A minibinder against an AraC family transcriptional regulator

The target is an AraC family transcriptional regulator from Paenibacillus.

Target sequence: FSGASSWLAEVRRLHGRIELETRHRVRIGEWPEPIAAAVRLIVEQADSQLSVAEAAHEVGLSRSHFSTLFKRVVGESFVAFTCRTKLGIASELLAASKLTVQDIADRVGMPDAKYFSKWFKRCTGQTPSHYRTERRMTDAR

Starting binder sequence: SEEERERIRRAKRRFLEALRRFRARMRGEGKDVRIPFERIERMLEDQAEIATDPERFERERERYERARGDLAGIVDELIALAR

Co-folded model of the target and the binder:
């Protein structure tokens, strides 16, 4: 509840956003094939709840080996990366489309618009509606 | 405190380093993303000075929140240019 804690939280949040963009632009061909394939699955199946066990199976690795390798190569856990990927998709759809909040929740594999809105606000500090309004005002300039 | 000041210095350094990596990645893809490093560093330092002084933080809360929003806006613009 201190000013320093508020500052640290915000700087770390912005740092994470920049790192996410940097990592998403890494050429996937530089990663071991099982990891590159797993990242493609995450993007392709963003509208579902792809588990770490399922991803490991699809790329031919044990769950334990896959989890360790993924974190080492990608720099964060499979779950954290998947969550960040879904957040990126949701943010883009809010800013660039007329899809309803329920439609977007469906696109990122969330149970309903209420759950999605709480999740989105927890991650970004803004409701989906507020985020959309700010992004469209910025784009209209 | 000394521990608090060290955490702040480290967080600032790590964020500026992340911006440098971001720019290097963009340039490797042929995109010339111009990042106002000196301006960003000044914004971070000014905000930290307010945030680490409890009396200033309470007195200048609205100014602090506005500056925080300005910095977030710069990051939004950088990400948008990269996409």
């Amino acid at each position: 509840f201190s000013g320093a804690s508020s500052w640290l939280a915000e700087v770390r949040r912005l740092h994470g956003r920049i790192e996410l963009e940097t990592r998403h632009r890494v050429r996937i061909g530089e990663w071991p094939e099982p990891i590159a394939a797993a990242v493609r699955l995450i993007v392709e199946q963003a509208d579902s709840q792809l588990s770490v066990a399922e991803a490991a199976h699809e790329v031919g690795l044990s769950r334990s080996h896959f989890s360790t390798l993924f974190k080492r190569v990608v720099g964060e856990s499979f779950v954290a990366f998947t969550c960040r990927t879904k957040l990126g998709i949701a943010s883009e759809l809010l800013a660039a489309s007329k899809l309803t909040v329920q439609d977007i929740a469906d696109r990122v594999g969330m149970p309903d618009a209420k759950y999605f809105s709480k999740w989105f606000k927890r991650c970004t500090g803004q409701t989906p509606s507020h985020y959309r309004t700010e992004r469209r005002m910025t784009d209209a300039r | 405190s000394e521990e608090e000041r060290e955490r702040i210095r480290r967080a600032k350094r790590r964020f500026l380093e992340a911006l440098r990596r971001f720019r290097a990645r963009m340039r490797g893809e042929g995109k010339d993303v111009r990042i106002p490093f000196e301006r960003i560093e000044r914004m971070l330092e000014d905000q930290a000075e307010i945030a680490t002084d409890p009396e200033r933080f309470e007195r200048e809360r609205e100014r602090y929140e506005r500056a925080r929003g300005d910095l977030a806006g710069i990051v939004d613009e950088l990400i948008a240019l990269a996409r």

All structures and binding effects described here are predicted by computation, and none has been measured.

The first trial changes leucine 44 to isoleucine in the binder's second helix and isoleucine 79 to valine in its third. Predicted affinity rises sharply. Position 44 keeps its packing and backbone hydrogen bond with target Trp7. The shorter Val79 stays against target Arg17 but trades target Glu21 for Thr22. Elsewhere, binder Arg14 gains a hydrogen bond to the backbone of target Glu44, and binder Arg21 a salt bridge to target Glu92. The helices may be seated better, though this trial cannot divide the credit. Both changes enter the template, the best design so far, on which each trial is built and against which it is judged.

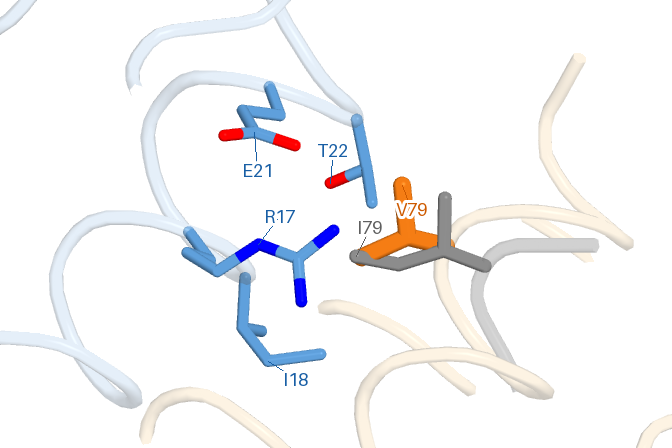
Isoleucine 79 to valine, with the old side chain gray, the new one orange, and target Arg17, Ile18, Glu21 and Thr22 blue. These views use one predicted model apiece and draw its polar contacts as dashes; the description keeps to bonds found in a majority of the models.

The second trial combines arginine 14 to glutamine, in the first helix, with phenylalanine 57 to tyrosine, in the third. The modelled interaction gets much weaker. Binder Arg14 has a salt bridge to target Asp47 as well as its bond to Glu44, whereas neutral glutamine only grazes target His15. Tyrosine lies against target Gly3 as phenylalanine does, and the binder as a whole shifts. The lost charge pair is a plausible cause, but the added hydroxyl may contribute.

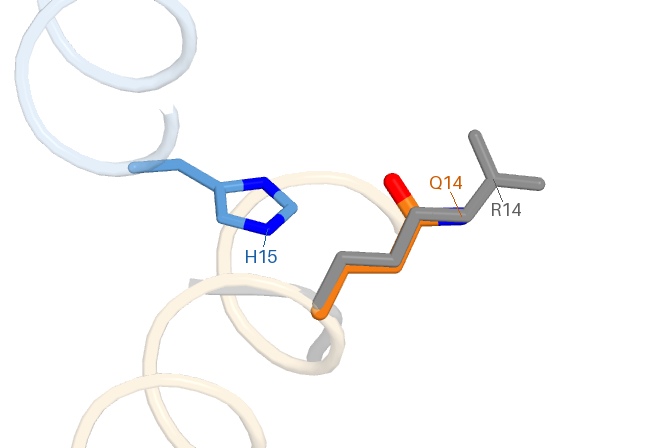
Arginine 14 to glutamine, beside target His15.

With arginine 68 to asparagine and valine 79 to threonine, both in the third helix, predicted affinity falls steeply. The variant cannot be placed reliably, so its contacts are unknown. Asparagine lacks the reach and charge that let binder Arg68 pair with target Glu10, while threonine puts a hydroxyl where valine offers a methyl group for packing. Either could be costly.

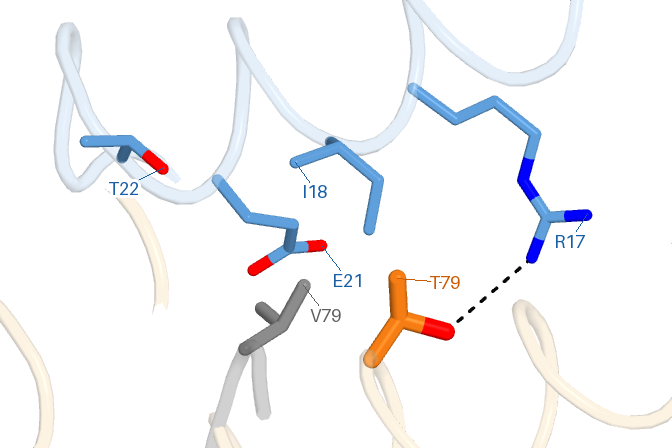
Valine 79 to threonine, among target Arg17, Ile18, Glu21 and Thr22.

The fourth trial changes only arginine 68 to methionine, and the modelled interaction gets weaker. Methionine is long enough to rest against target Glu10 and also meets Trp7, but it cannot form the salt bridge. The binder's links to target Glu44 and Glu92 suffer too. Nonpolar contact seems an incomplete substitute for arginine's charged, hydrogen-bonding tip.

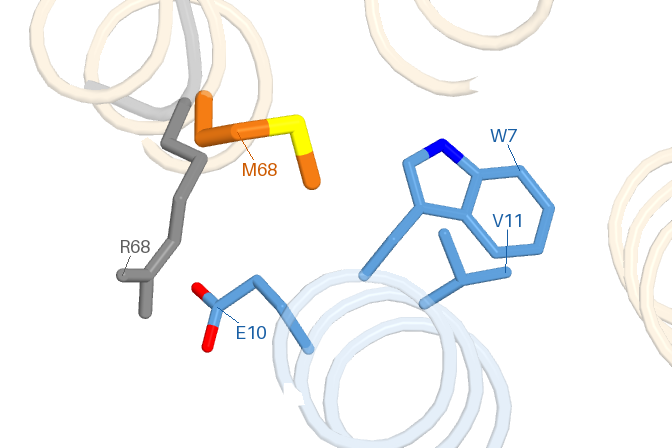
Arginine 68 to methionine, with target Trp7, Glu10 and Val11.

Changing alanine 72 to methionine, one turn along the same helix, brings a large fall in predicted affinity. Alanine sits at the edge of contact with target Glu10, Arg13 and Leu14, and methionine yields no dependable model of the complex. The space probably cannot take a long side chain: light contact need not mean that there is a cavity to fill.

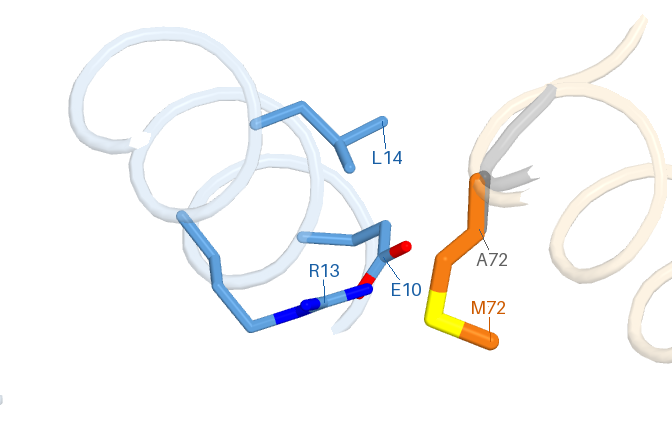
Alanine 72 to methionine, near target Glu10, Arg13 and Leu14.

The sixth trial pairs arginine 21 to glutamate, in the first helix, with arginine 83 to glutamine, at the binder's C terminus. The modelled interaction becomes far weaker, and the binding arrangement is uncertain. In the template, Arg21 bridges target Glu19 and Glu92, while Arg83 pairs with target Glu21. A glutamate between two acidic groups should be repelled, making position 21 the likelier source of the loss.

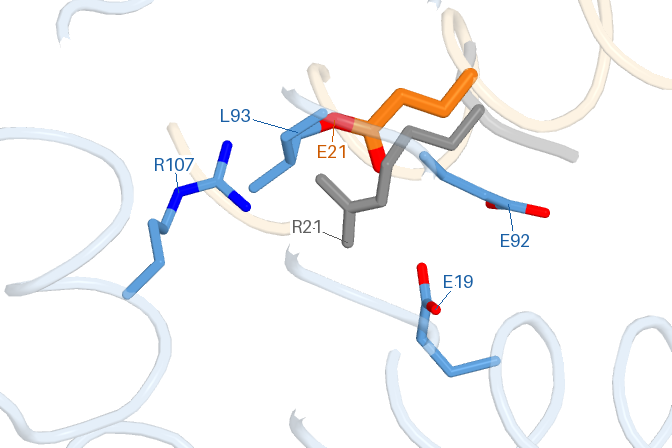
Arginine 21 to glutamate, with target Glu19, Glu92, Leu93 and Arg107.

Valine 79 to isoleucine restores the starting residue while leaving binder Ile44 in place. Predicted affinity falls. The side chain again meets target Glu21 in place of Thr22, and the distant first helix loses its links to target Glu44, Asp47 and Arg107. This isolates a benefit of valine and suggests that one extra carbon can alter how the whole bundle sits.

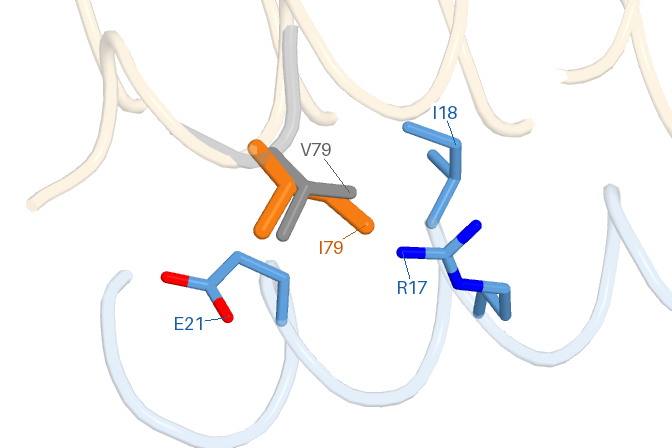
Valine 79 to isoleucine, against target Arg17, Ile18 and Glu21.

In the eighth trial, alanine 51 to threonine in the second helix accompanies arginine 68 to aspartate. The result is a much weaker modelled interaction. Threonine preserves the contacts with target Gly3 and Trp7 and the backbone bond to Ala4, adding some packing on Ala4. Aspartate, however, puts a negative charge beside target Glu10, where there was a salt bridge, and binder Tyr64 loses its hydrogen bond to target Trp7. Repulsion is the readiest explanation, although threonine is not tested alone.

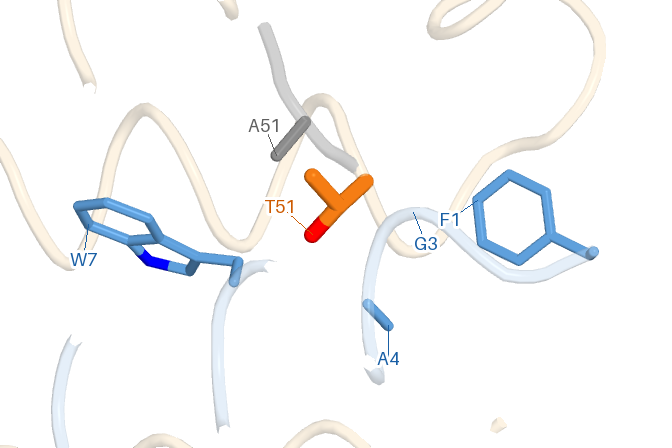
Alanine 51 to threonine, with target Phe1, Gly3, Ala4 and Trp7.

Next come alanine 11 to glutamate, in the first helix, and arginine 68 to leucine. Predicted affinity falls greatly, and no trustworthy placement emerges. Binder Ala11 lies against target Trp7, where a larger, charged group could be crowded and deprived of water. Leucine, for its part, cannot keep the salt bridge to target Glu10. Both effects may operate.

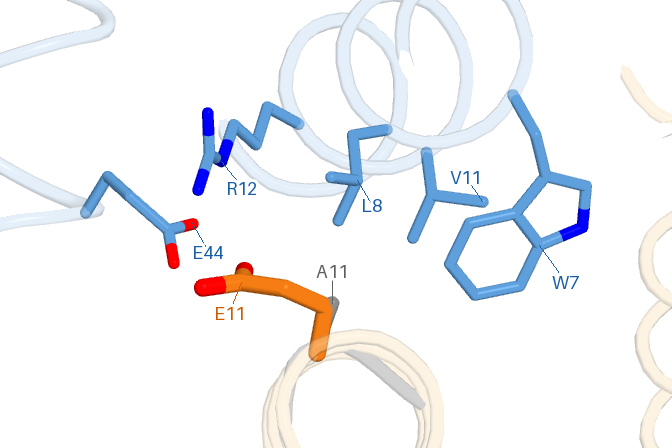
Alanine 11 to glutamate, near target Trp7, Leu8, Val11, Arg12 and Glu44.

The tenth trial changes phenylalanine 57 to isoleucine, and the modelled interaction gets stronger. The aromatic ring presses on target Gly3, which isoleucine merely brushes. Binder Tyr64 now makes a hydrogen bond to that glycine's backbone, and binder Ala18 gains contact with target His15 and Glu19, although Arg14 of the binder loses its bond to target Glu44. Less bulk may let neighbouring groups settle more favorably. Ile57 joins the template.

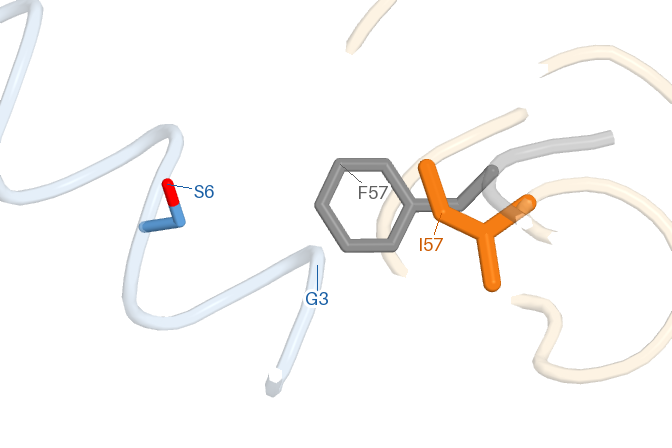
Phenylalanine 57 to isoleucine, beside target Gly3 and Ser6.

On changing glutamine 47 to valine in the second helix, predicted affinity falls sharply. Both residues touch target Trp7, but the binder moves, and its first helix loses packing with target His15, Ile89 and Arg107. The local contacts do not explain this movement.

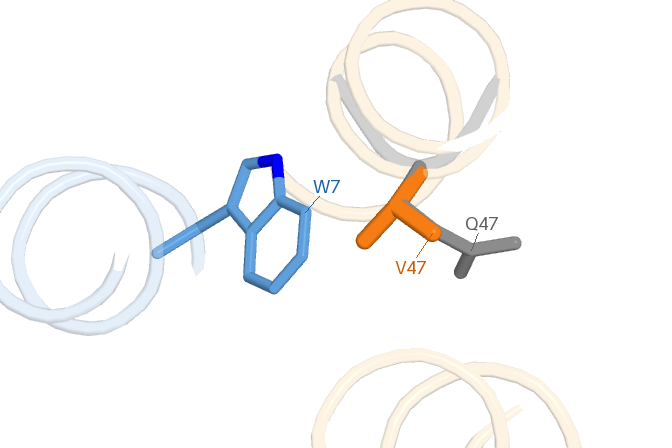
Glutamine 47 to valine, next to target Trp7.

Aspartate 76 to leucine, in the third helix, makes the modelled interaction much weaker. Aspartate forms a salt bridge with target Arg17, whereas leucine finds no lasting partner. Binder Arg83 also ends up near that same positive charge. The loss suggests that this site needs an acidic partner more than added hydrophobic surface.

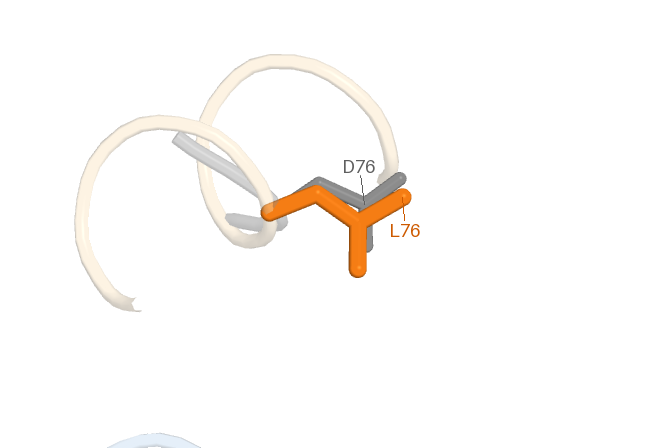
Aspartate 76 to leucine, with no target residue near enough to be drawn.

The thirteenth trial joins arginine 21 to glutamine with valine 75 to isoleucine. Predicted affinity falls a long way, leaving the binder's position unresolved. Glutamine cannot reproduce the salt bridge to target Glu19, and isoleucine adds bulk where the third helix already meets target Leu14, Arg17 and Ile18. Lost attraction and crowding are both possible, and the trial does not separate them.

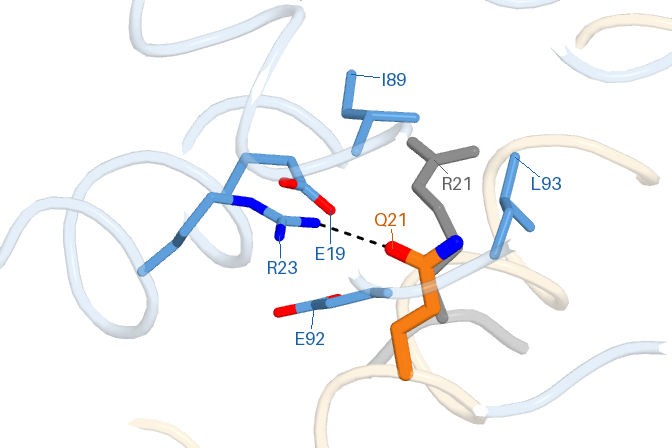
Arginine 21 to glutamine, among target Glu19, Arg23, Ile89, Glu92 and Leu93.

Isoleucine 57 to serine and tyrosine 64 to glutamine, both in the third helix, give a far weaker modelled interaction. No reliable structure shows the new contacts. In the template, Ile57 hardly engages the target, while Tyr64 lies against target Trp7 and hydrogen-bonds to the backbone at Gly3 and Trp7. Removing that ring and hydroxyl is probably the greater injury, though serine may also loosen the helix.

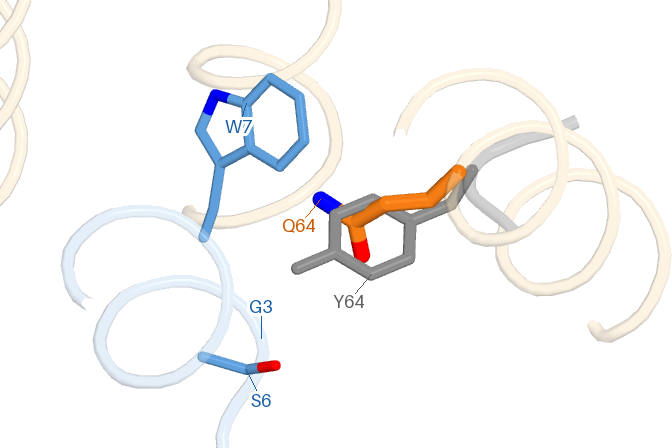
Tyrosine 64 to glutamine, with target Gly3, Ser6 and Trp7.

The fifteenth trial combines lysine 12 to arginine, in the first helix, with arginine 83 to glutamine. Predicted affinity rises. Position 12 only skims target Val11 with either side chain. Arg83 in this template makes marginal contact with target Arg25, whereas Gln83 hydrogen-bonds to the backbone of target Glu21. Binder Arg14 also recovers its bond to target Glu44. A neutral amide may suit this arginine-rich stretch of the target, although neither change is isolated. Both are carried forward, and the result reinforces the suspicion that position 21 drives the loss in the sixth trial.

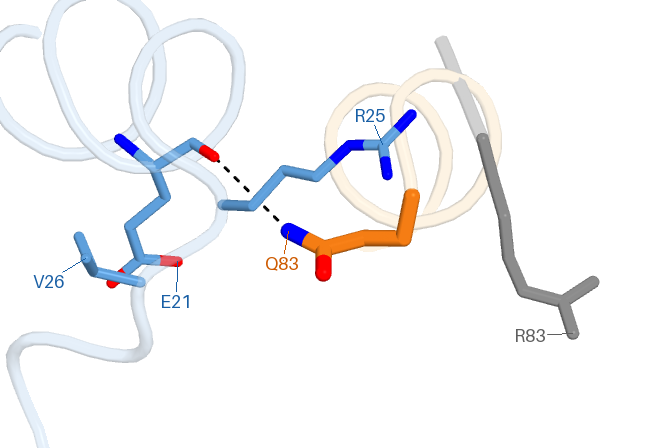
Arginine 83 to glutamine, near target Glu21, Arg25 and Val26.

With glutamate 17 to aspartate in the first helix and isoleucine 57 to phenylalanine, the modelled interaction gets weaker. The shorter acid keeps the salt bridge to target Arg107. Phenylalanine returns to target Gly3, while binder Ile8, Ile44 and Gln47 lose packing with target Ala4, Val11 and Trp7, respectively. This agrees with the earlier preference for isoleucine at 57, without excluding a cost from aspartate.

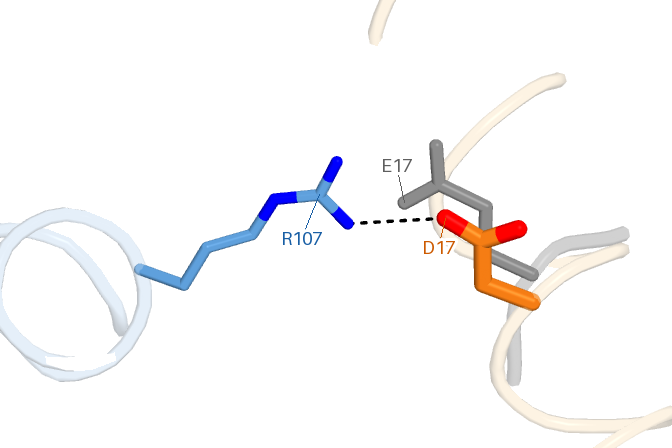
Glutamate 17 to aspartate, beside target Arg107.

The seventeenth trial changes phenylalanine 15 to leucine in the first helix, and predicted affinity falls steeply. Leucine still reaches target Leu14 and His15 and even adds Val11. Yet binder Phe22 parts from target Ile18, binder Ile8 leaves target Ala4, and binder Ile44 loses its backbone bond to target Trp7. The broad ring may hold a spacing on which those other contacts depend.

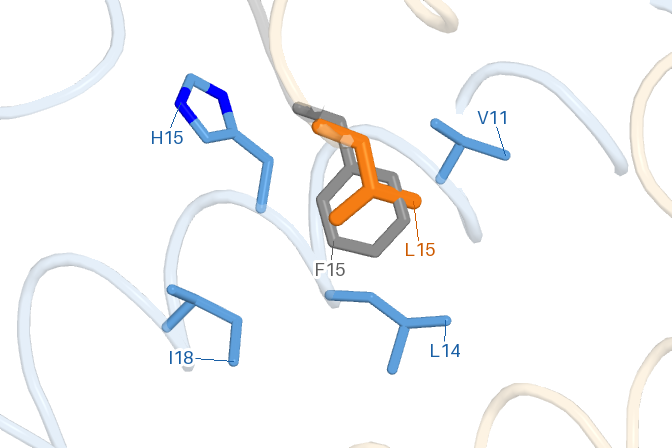
Phenylalanine 15 to leucine, against target Val11, Leu14, His15 and Ile18.

Methionine 43 to leucine and glutamine 47 to valine, both in the second helix, leave predicted affinity about the same. Position 43 remains at the fringe of target Trp7 and position 47 stays against it, while binder Tyr64 loses its bond to target Gly3. The large penalty seen earlier with Val47 does not recur. Leu43 or the intervening changes at 12 and 83 may compensate, but the contacts do not show how. The template is retained.

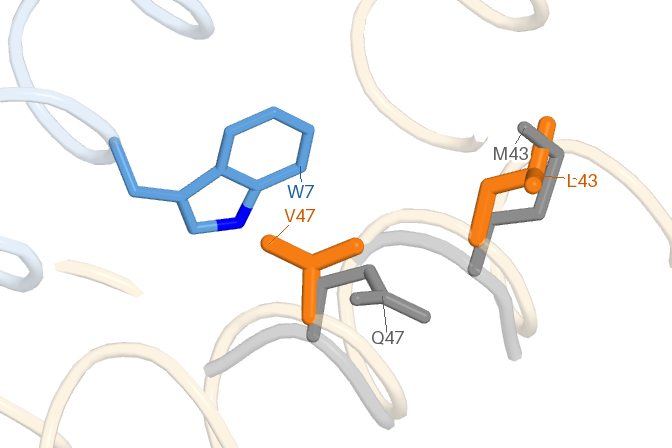
Glutamine 47 to valine and methionine 43 to leucine, around target Trp7.

The best design is that of the fifteenth trial, with a predicted affinity far above that of the start. It carries lysine 12 to arginine, leucine 44 to isoleucine, phenylalanine 57 to isoleucine, isoleucine 79 to valine and arginine 83 to glutamine.

Final binder sequence: SEEERERIRRARRRFLEALRRFRARMRGEGKDVRIPFERIERMIEDQAEIATDPERIERERERYERARGDLAGIVDELVALAQ

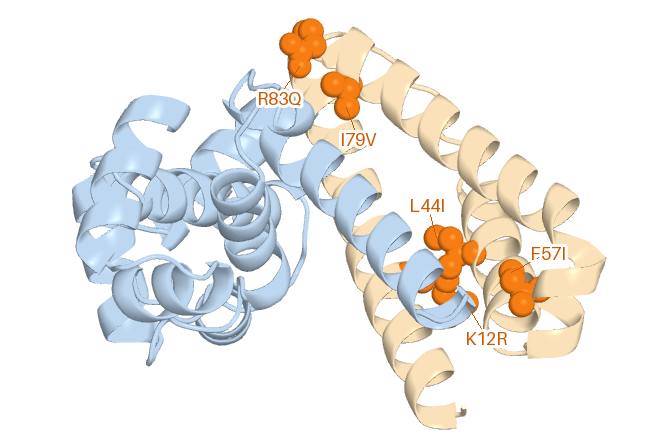
The whole final complex, with the target pale blue, the binder pale orange, and the side chains that differ from the start as orange spheres.

The predictions favor a binder that covers the target's nonpolar strip of Trp7, Leu8, Val11, Leu14 and Ile18. Binder Ile8, Ile44, Gln47, Tyr64 and Leu71 surround the tryptophan, while Phe15, Leu19, Phe22 and Val75 cover the other end. Size preferences are specific: phenylalanine over leucine at 15, isoleucine over phenylalanine at 57, alanine over methionine at 72 and valine over isoleucine at 79.

Around this core, the predictions favor aspartate at 76 facing target Arg17 and arginine at 68 beside target Glu10. With less certainty, because the evidence comes from paired changes, they favor arginines at 14 and 21 near the target's acidic residues, a small residue at 11, tyrosine at 64 and a neutral amide at 83. They argue against placing acids opposite target Glu10, Glu19 or Glu92, exchanging charged partners for nonpolar ones, and adding bulk where the binder's third helix lies close to the target.